# Editing a nanobody against a GntR-type protein

The target is an HTH gntR-type domain-containing protein from Paenalcaligenes hominis, possibly just one domain of it. All structures and outcomes here come from a prediction model, and none has been measured in an assay.

Target sequence: MTTSSSTPRRADYALGLLNELLAQTPVGDKLKPERELAAEFGVSRRVIRDALDQLESQGRIVRTPGRGTVVQDHPSLQGSLRALGGSPPPITPSSRR

Starting nanobody: QVQLVESGGGLVQAGGSLRLSCAASGRSIRGAISGWFRQAPGKEREFVAVVYGLLGDADYAHSVKGRFTISRDNAKNTVYLQMNSLKPEDTAVYYCAVSYLGDSDDWDTYWGQGTQVTVSS

Both chains are numbered sequentially, without an antibody numbering scheme. In the starting design, CDR1 lies against target E40 and G42, CDR2 covers target Y13, L17, E20 and R82, and CDR3 gathers around target R10. Framework residues meet the target loop around I91. Each step edits the parent sequence, the best design so far, and is compared with it.

## G102D

Q: Binder G102, in CDR3, hydrogen-bonds to target R10 through its backbone. What does G102D do?

A: It is favored by the calculation and joins the parent sequence. D102 keeps that bond, and CDR1 gains contacts with target Y13, F41 and G42, although binder D103 loses its bond to R10. A negative charge may suit the nearby arginine, but no new salt bridge appears.

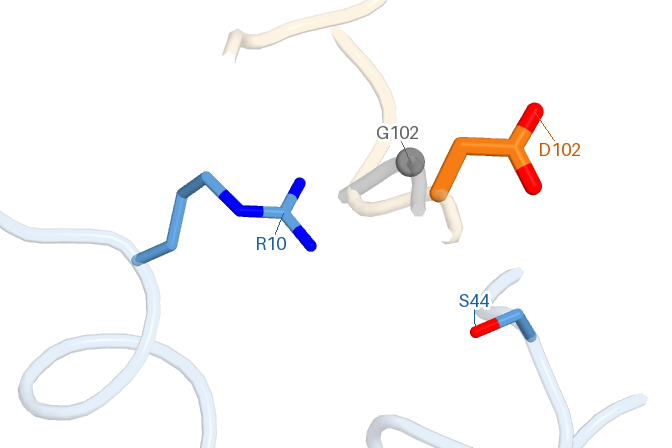
G102D near target R10 and S44, with the old side chain gray, the new one orange and target residues blue. Here and below, any dashes link polar atoms that lie close in one sampled model; the text follows the consensus of the predictions, so the two can differ.

## S28H/D103Q/S104D/D105E

Q: In CDR1, S28 bonds to the backbone of target E40. In CDR3, D103 meets target S44 and R46, S104 bonds to target R10, and D105 grazes it. How does S28H/D103Q/S104D/D105E fare?

A: It is far inferior by the score and is dropped. The model cannot place the binder reliably. Rearranging the loop's charges may upset its fit around R10, but no single edit can be blamed.

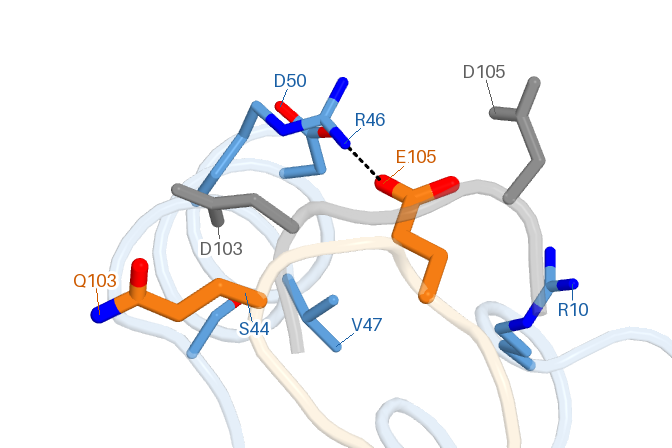
D103Q and D105E with target R10, S44, R46, V47 and D50.

## D59N/D102G

Q: CDR2's D59 now has no stable target contact, while CDR3's D102 bonds to target R10 through its backbone. What comes of D59N/D102G?

A: The pair is expected to help and is carried forward. N59 brushes target G85 and S87, G102 keeps the backbone bond, and binder D57 gains a salt bridge with target R82. Only D59N now separates this design from the start, so it accounts for the net gain, perhaps by leaving R82 to pair with D57.

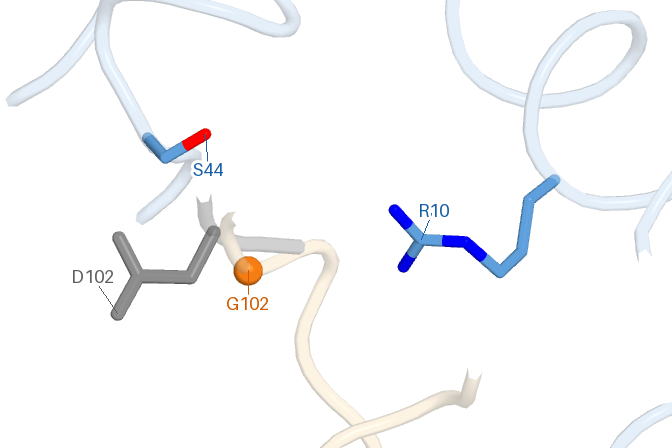
D102G beside target R10 and S44.

## D106Q

Q: The backbone of D106, in CDR3, hydrogen-bonds to target R10. How is D106Q received?

A: It is strongly disfavored by the calculation, and D106 stays. Q106 makes no lasting contact, and CDR1 loses links to target F41 and Y13, though other contacts form. The aspartate's charge or short reach may help hold the loop against R10.

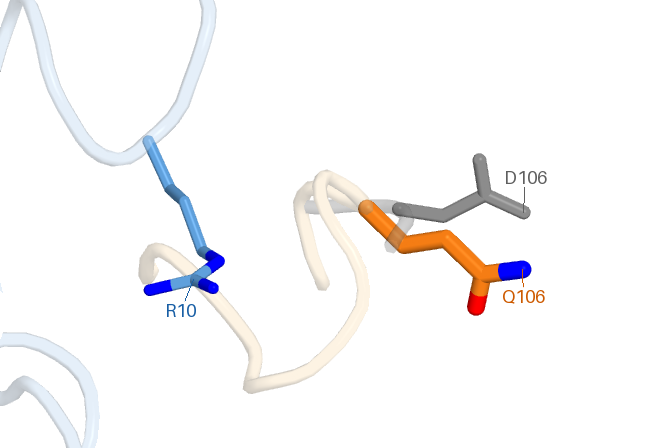
D106Q beside target R10.

## S34Y

Q: S34, in CDR1, only skims target I91. What happens with S34Y?

A: This edit is expected to hurt badly and is discarded. No dependable binding pose emerges. A bulky ring may crowd the nanobody's own loops or the approaching target, so a light contact need not mean spare room.

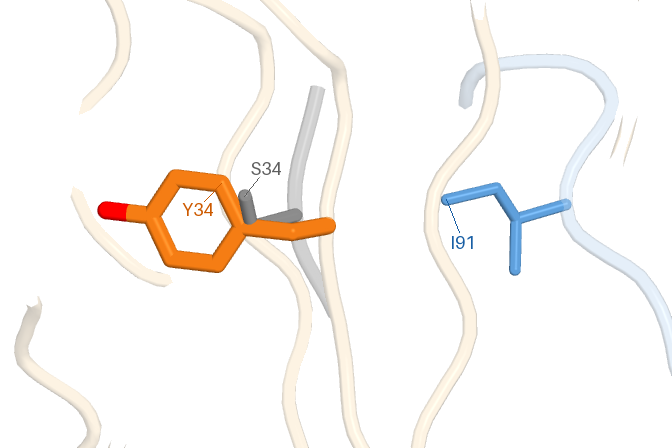
S34Y beside target I91.

## W107D

Q: CDR3's W107 rests against target R10 and Y13. What is the effect of W107D?

A: The variant is much inferior by the score, so W107 remains. The binder's placement becomes uncertain. Tryptophan offers a broad face to both arginine and tyrosine, and a small acid probably cannot replace it, even with a charge opposite to R10's.

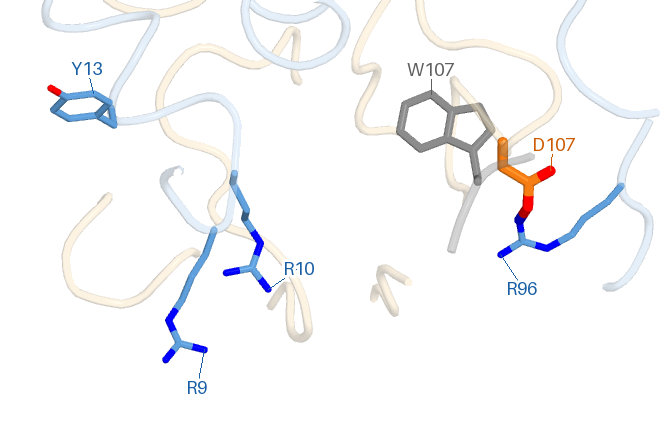
W107D with target R9, R10, Y13 and R96.

## G35V/G53F/L101W/D106Y

Q: G35 in CDR1 grazes target I91, and G53 in CDR2 bonds to target Y13. In CDR3, L101 nestles among target R10, Y13, A14, V43 and V47, and D106 bonds to R10. How does G35V/G53F/L101W/D106Y turn out?

A: The set is heavily disfavored by the calculation and is left behind. The model settles on no trustworthy complex. Every edit adds bulk, so crowding is plausible, though the individual effects are unknown.

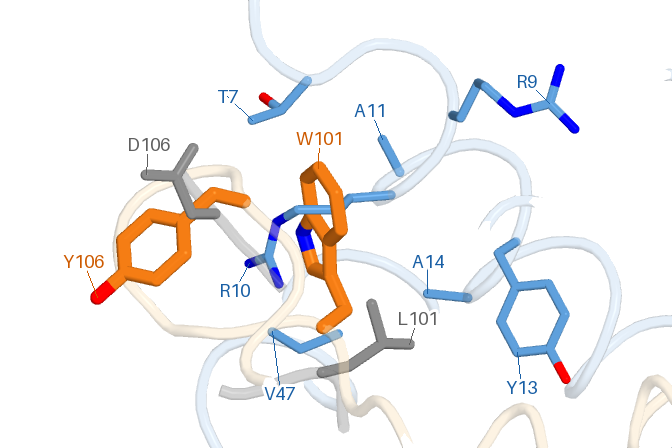
L101W and D106Y, laid onto the earlier design's pose, with target T7, R9, R10, A11, Y13, A14 and V47.

## A97W/Y100F

Q: In CDR3, A97 lies against target I91, while Y100 just reaches target R10 and G42. What does A97W/Y100F bring?

A: It is about level by the score, and the parent sequence stands. W97 and F100 make the same contacts as their predecessors, while small links to target P90 and E20 disappear elsewhere. There seems to be room for a large ring beside I91, and little need for the tyrosine hydroxyl.

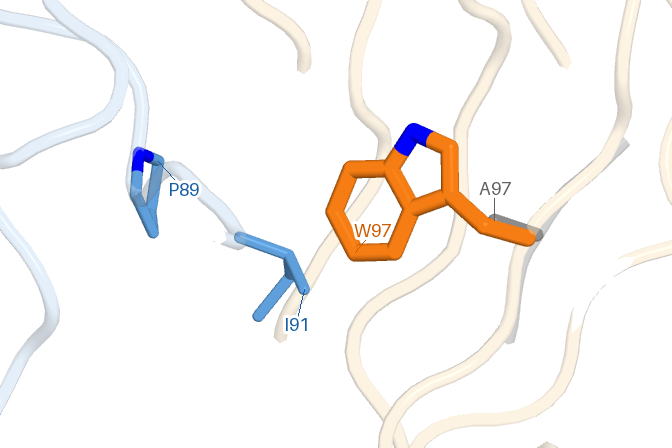
A97W with target P89 and I91.

## R30K/Y52F/Y100N/W107F

Q: CDR1's R30 salt-bridges to target E40 and touches F41, and CDR2's Y52 leans on target Y13 and L81. In CDR3, Y100 skims target R10 and G42, and W107 covers R10 and Y13. What follows from R30K/Y52F/Y100N/W107F?

A: These edits are expected to hurt severely, and none is kept. The predicted pose is unreliable. Most of the swaps are conservative, but together they may trim too much from the surfaces around Y13 and R10.

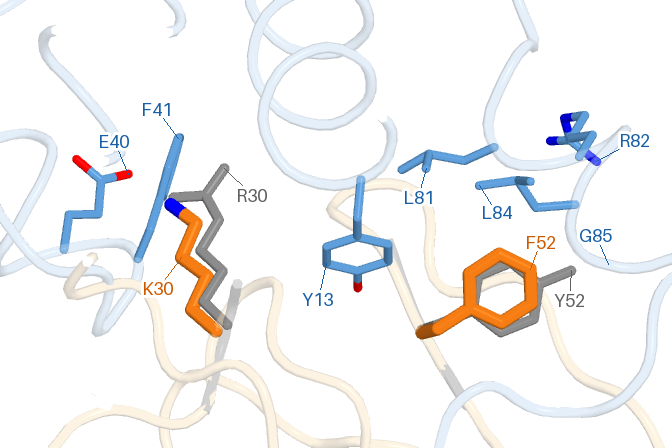
Y52F and R30K, laid onto the earlier design's pose, with target Y13, E40, F41, L81, R82, L84 and G85.

## S34K/D57E/L101G/S104R

Q: CDR1's S34 brushes target I91, and CDR2's D57 pairs with target R82 near the like-charged E20. In CDR3, L101 fills the hollow by target A14 and V47, and S104 bonds to target R10. How does S34K/D57E/L101G/S104R compare?

A: It is far inferior by the score and is set aside. No convincing pose is found. Glycine would empty the hollow, and arginine would bring positive charge toward R10, but neither explanation is tested alone.

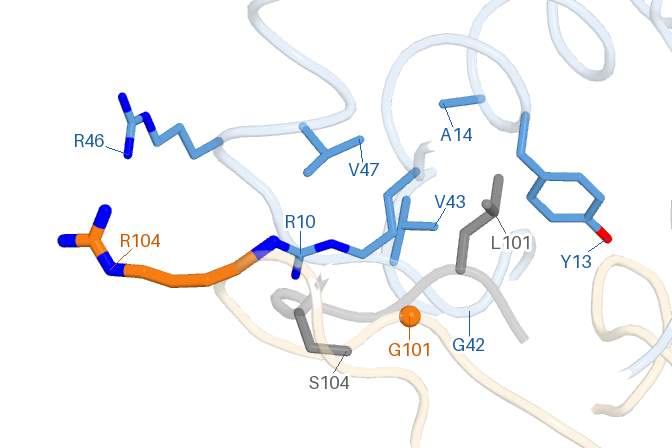
L101G and S104R with target R10, Y13, A14, G42, V43, R46 and V47.

## S28N/R30Q/L55N/A97W

Q: In CDR1, S28 bonds to target E40's backbone, and R30 pairs with E40 and touches target F41. CDR2's L55 touches and bonds to target E20, and CDR3's A97 meets target I91. What does S28N/R30Q/L55N/A97W do?

A: The combination is favored by the calculation and becomes the parent sequence. N28 bonds to the backbones of target A39 and E40, while Q30 stays against F41 without the salt bridge. N55 keeps the backbone bond to E20, and W97 sits on I91. Asparagine's amide may suit the exposed backbone near A39, but the credit belongs to the group.

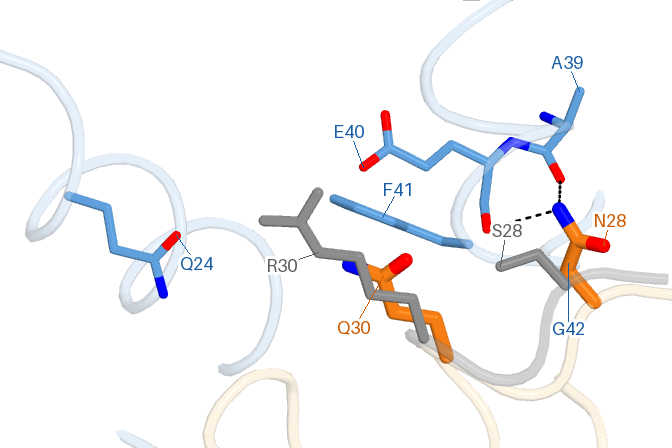
S28N and R30Q with target Q24, A39, E40, F41 and G42.

## D105Y

Q: D105, in CDR3, now bonds to target R10 through its backbone. What is the result of D105Y?

A: It is expected to hurt greatly, and D105 is retained. Y105 keeps the bond, adds packing with target R10, A11, V47 and D50, and hydrogen-bonds to D50. However, binder L101 loses target Y13, and binder G102 loses R10. The ring may gain its contacts by displacing the rest of the loop, and it also removes a negative charge near the arginine.

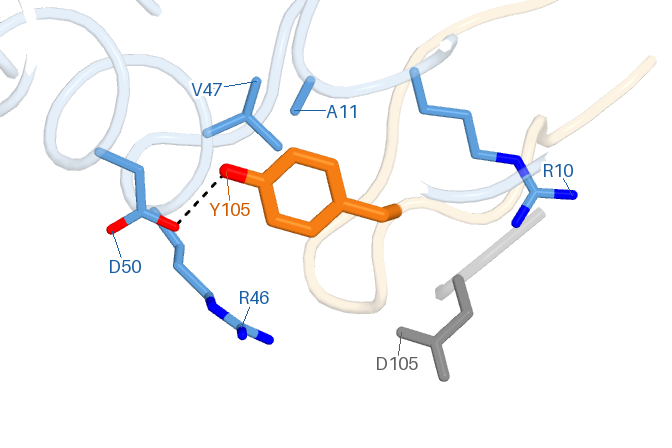
D105Y with target R10, A11, R46, V47 and D50.

## N28S/Y100W

Q: CDR1's N28 bonds to the backbones of target A39 and E40, and CDR3's Y100 lightly touches target R10 and G42. How does N28S/Y100W perform?

A: The pair is sharply disfavored by the calculation and is not adopted. S28 bonds only to E40, and W100 presses against G42. Backbone bonds from binder G31 to target F41 and from binder L101 to target S44 are lost. The larger ring may disturb that stretch, though the serine could also contribute.

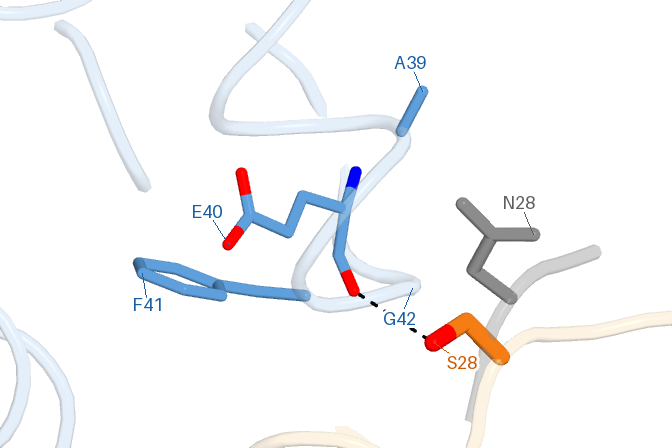
N28S with target A39, E40, F41 and G42.

## G53K

Q: The backbone of G53, in CDR2, hydrogen-bonds to target Y13. What happens with G53K?

A: The design is much inferior by the score, and glycine stays. The model finds no secure placement. This position probably has little room for a side chain or needs glycine's backbone freedom, which would also fit the earlier set containing G53F.

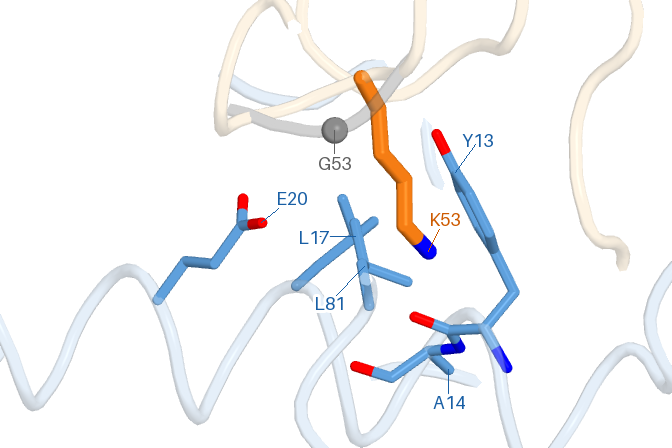
G53K, laid onto the earlier design's pose, with target Y13, A14, L17, E20 and L81.

## Y52V/L101V

Q: CDR2's Y52 contacts target Y13, L81 and P88, while CDR3's L101 sits among target R10, Y13, A14, V43 and V47. Where does Y52V/L101V lead?

A: It is expected to hurt considerably and is not kept. The pose shifts, V52 only grazes Y13, and V101 no longer reaches Y13 or A14. Valine is hydrophobic, but it seems too short to maintain the packing around Y13. The shares of the two edits are unknown.

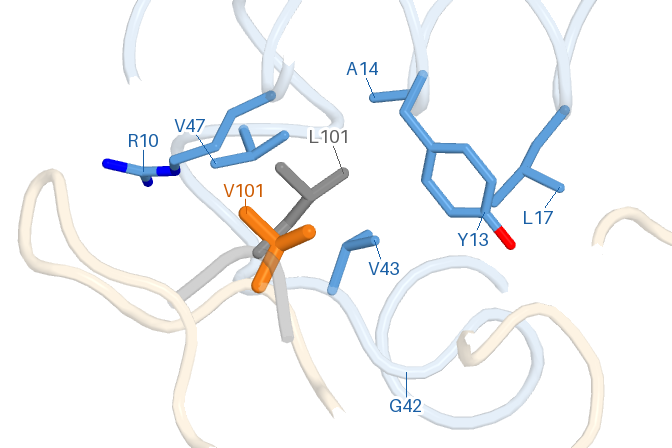
L101V with target R10, Y13, A14, L17, G42, V43 and V47.

## Q30K/A32V/I33N/Y52W

Q: In CDR1, Q30 touches target F41, A32 bonds to target Y13, and I33 lies against target P8, Y13 and I91. CDR2's Y52 meets target Y13, L81 and P88. How does Q30K/A32V/I33N/Y52W fare?

A: It is strongly disfavored by the calculation, leaving the parent sequence unchanged. The complex cannot be modelled with confidence. A polar residue at 33 and extra bulk at 32 and 52 may spoil the fit around Y13, but their effects cannot be separated.

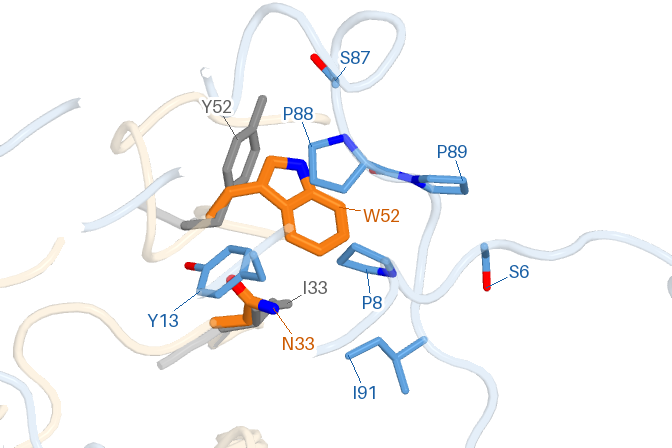
Y52W and I33N, laid onto the earlier design's pose, with target S6, P8, Y13, S87, P88, P89 and I91.

## The resulting design

The best design carries S28N/R30Q/L55N/D59N/A97W. It is far superior to the start by the score, and its interface is predicted with confidence.

Final sequence: QVQLVESGGGLVQAGGSLRLSCAASGRNIQGAISGWFRQAPGKEREFVAVVYGLNGDANYAHSVKGRFTISRDNAKNTVYLQMNSLKPEDTAVYYCWVSYLGDSDDWDTYWGQGTQVTVSS

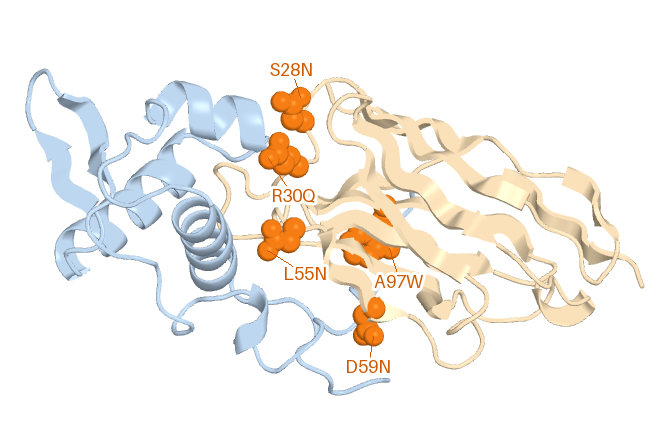
The whole final complex, with the target pale blue, the binder pale orange and side chains that differ from the start as orange spheres.

## What this target wants

The predictions favor close hydrophobic packing around target Y13 from binder I33, Y52, L101 and W107, with glycine at binder position 53. Binder L54 covers target L17, L21 and F41, though it is never varied. Around target R10, they favor a CDR3 that offers backbone hydrogen bonds and keeps its aspartates at 105 and 106.

Toward the edges, they favor neutral amides at binder positions 28, 30 and 55, tested as a group, and at 59, with binder D57 pairing with target R82. Tryptophan at binder position 97 is accommodated beside target I91.

The calculations argue against bulk at binder positions 34 and 53, an acid in place of W107, and shortening Y52 and L101 together. They also warn against new contacts that come at the expense of the fit around target R10 and Y13.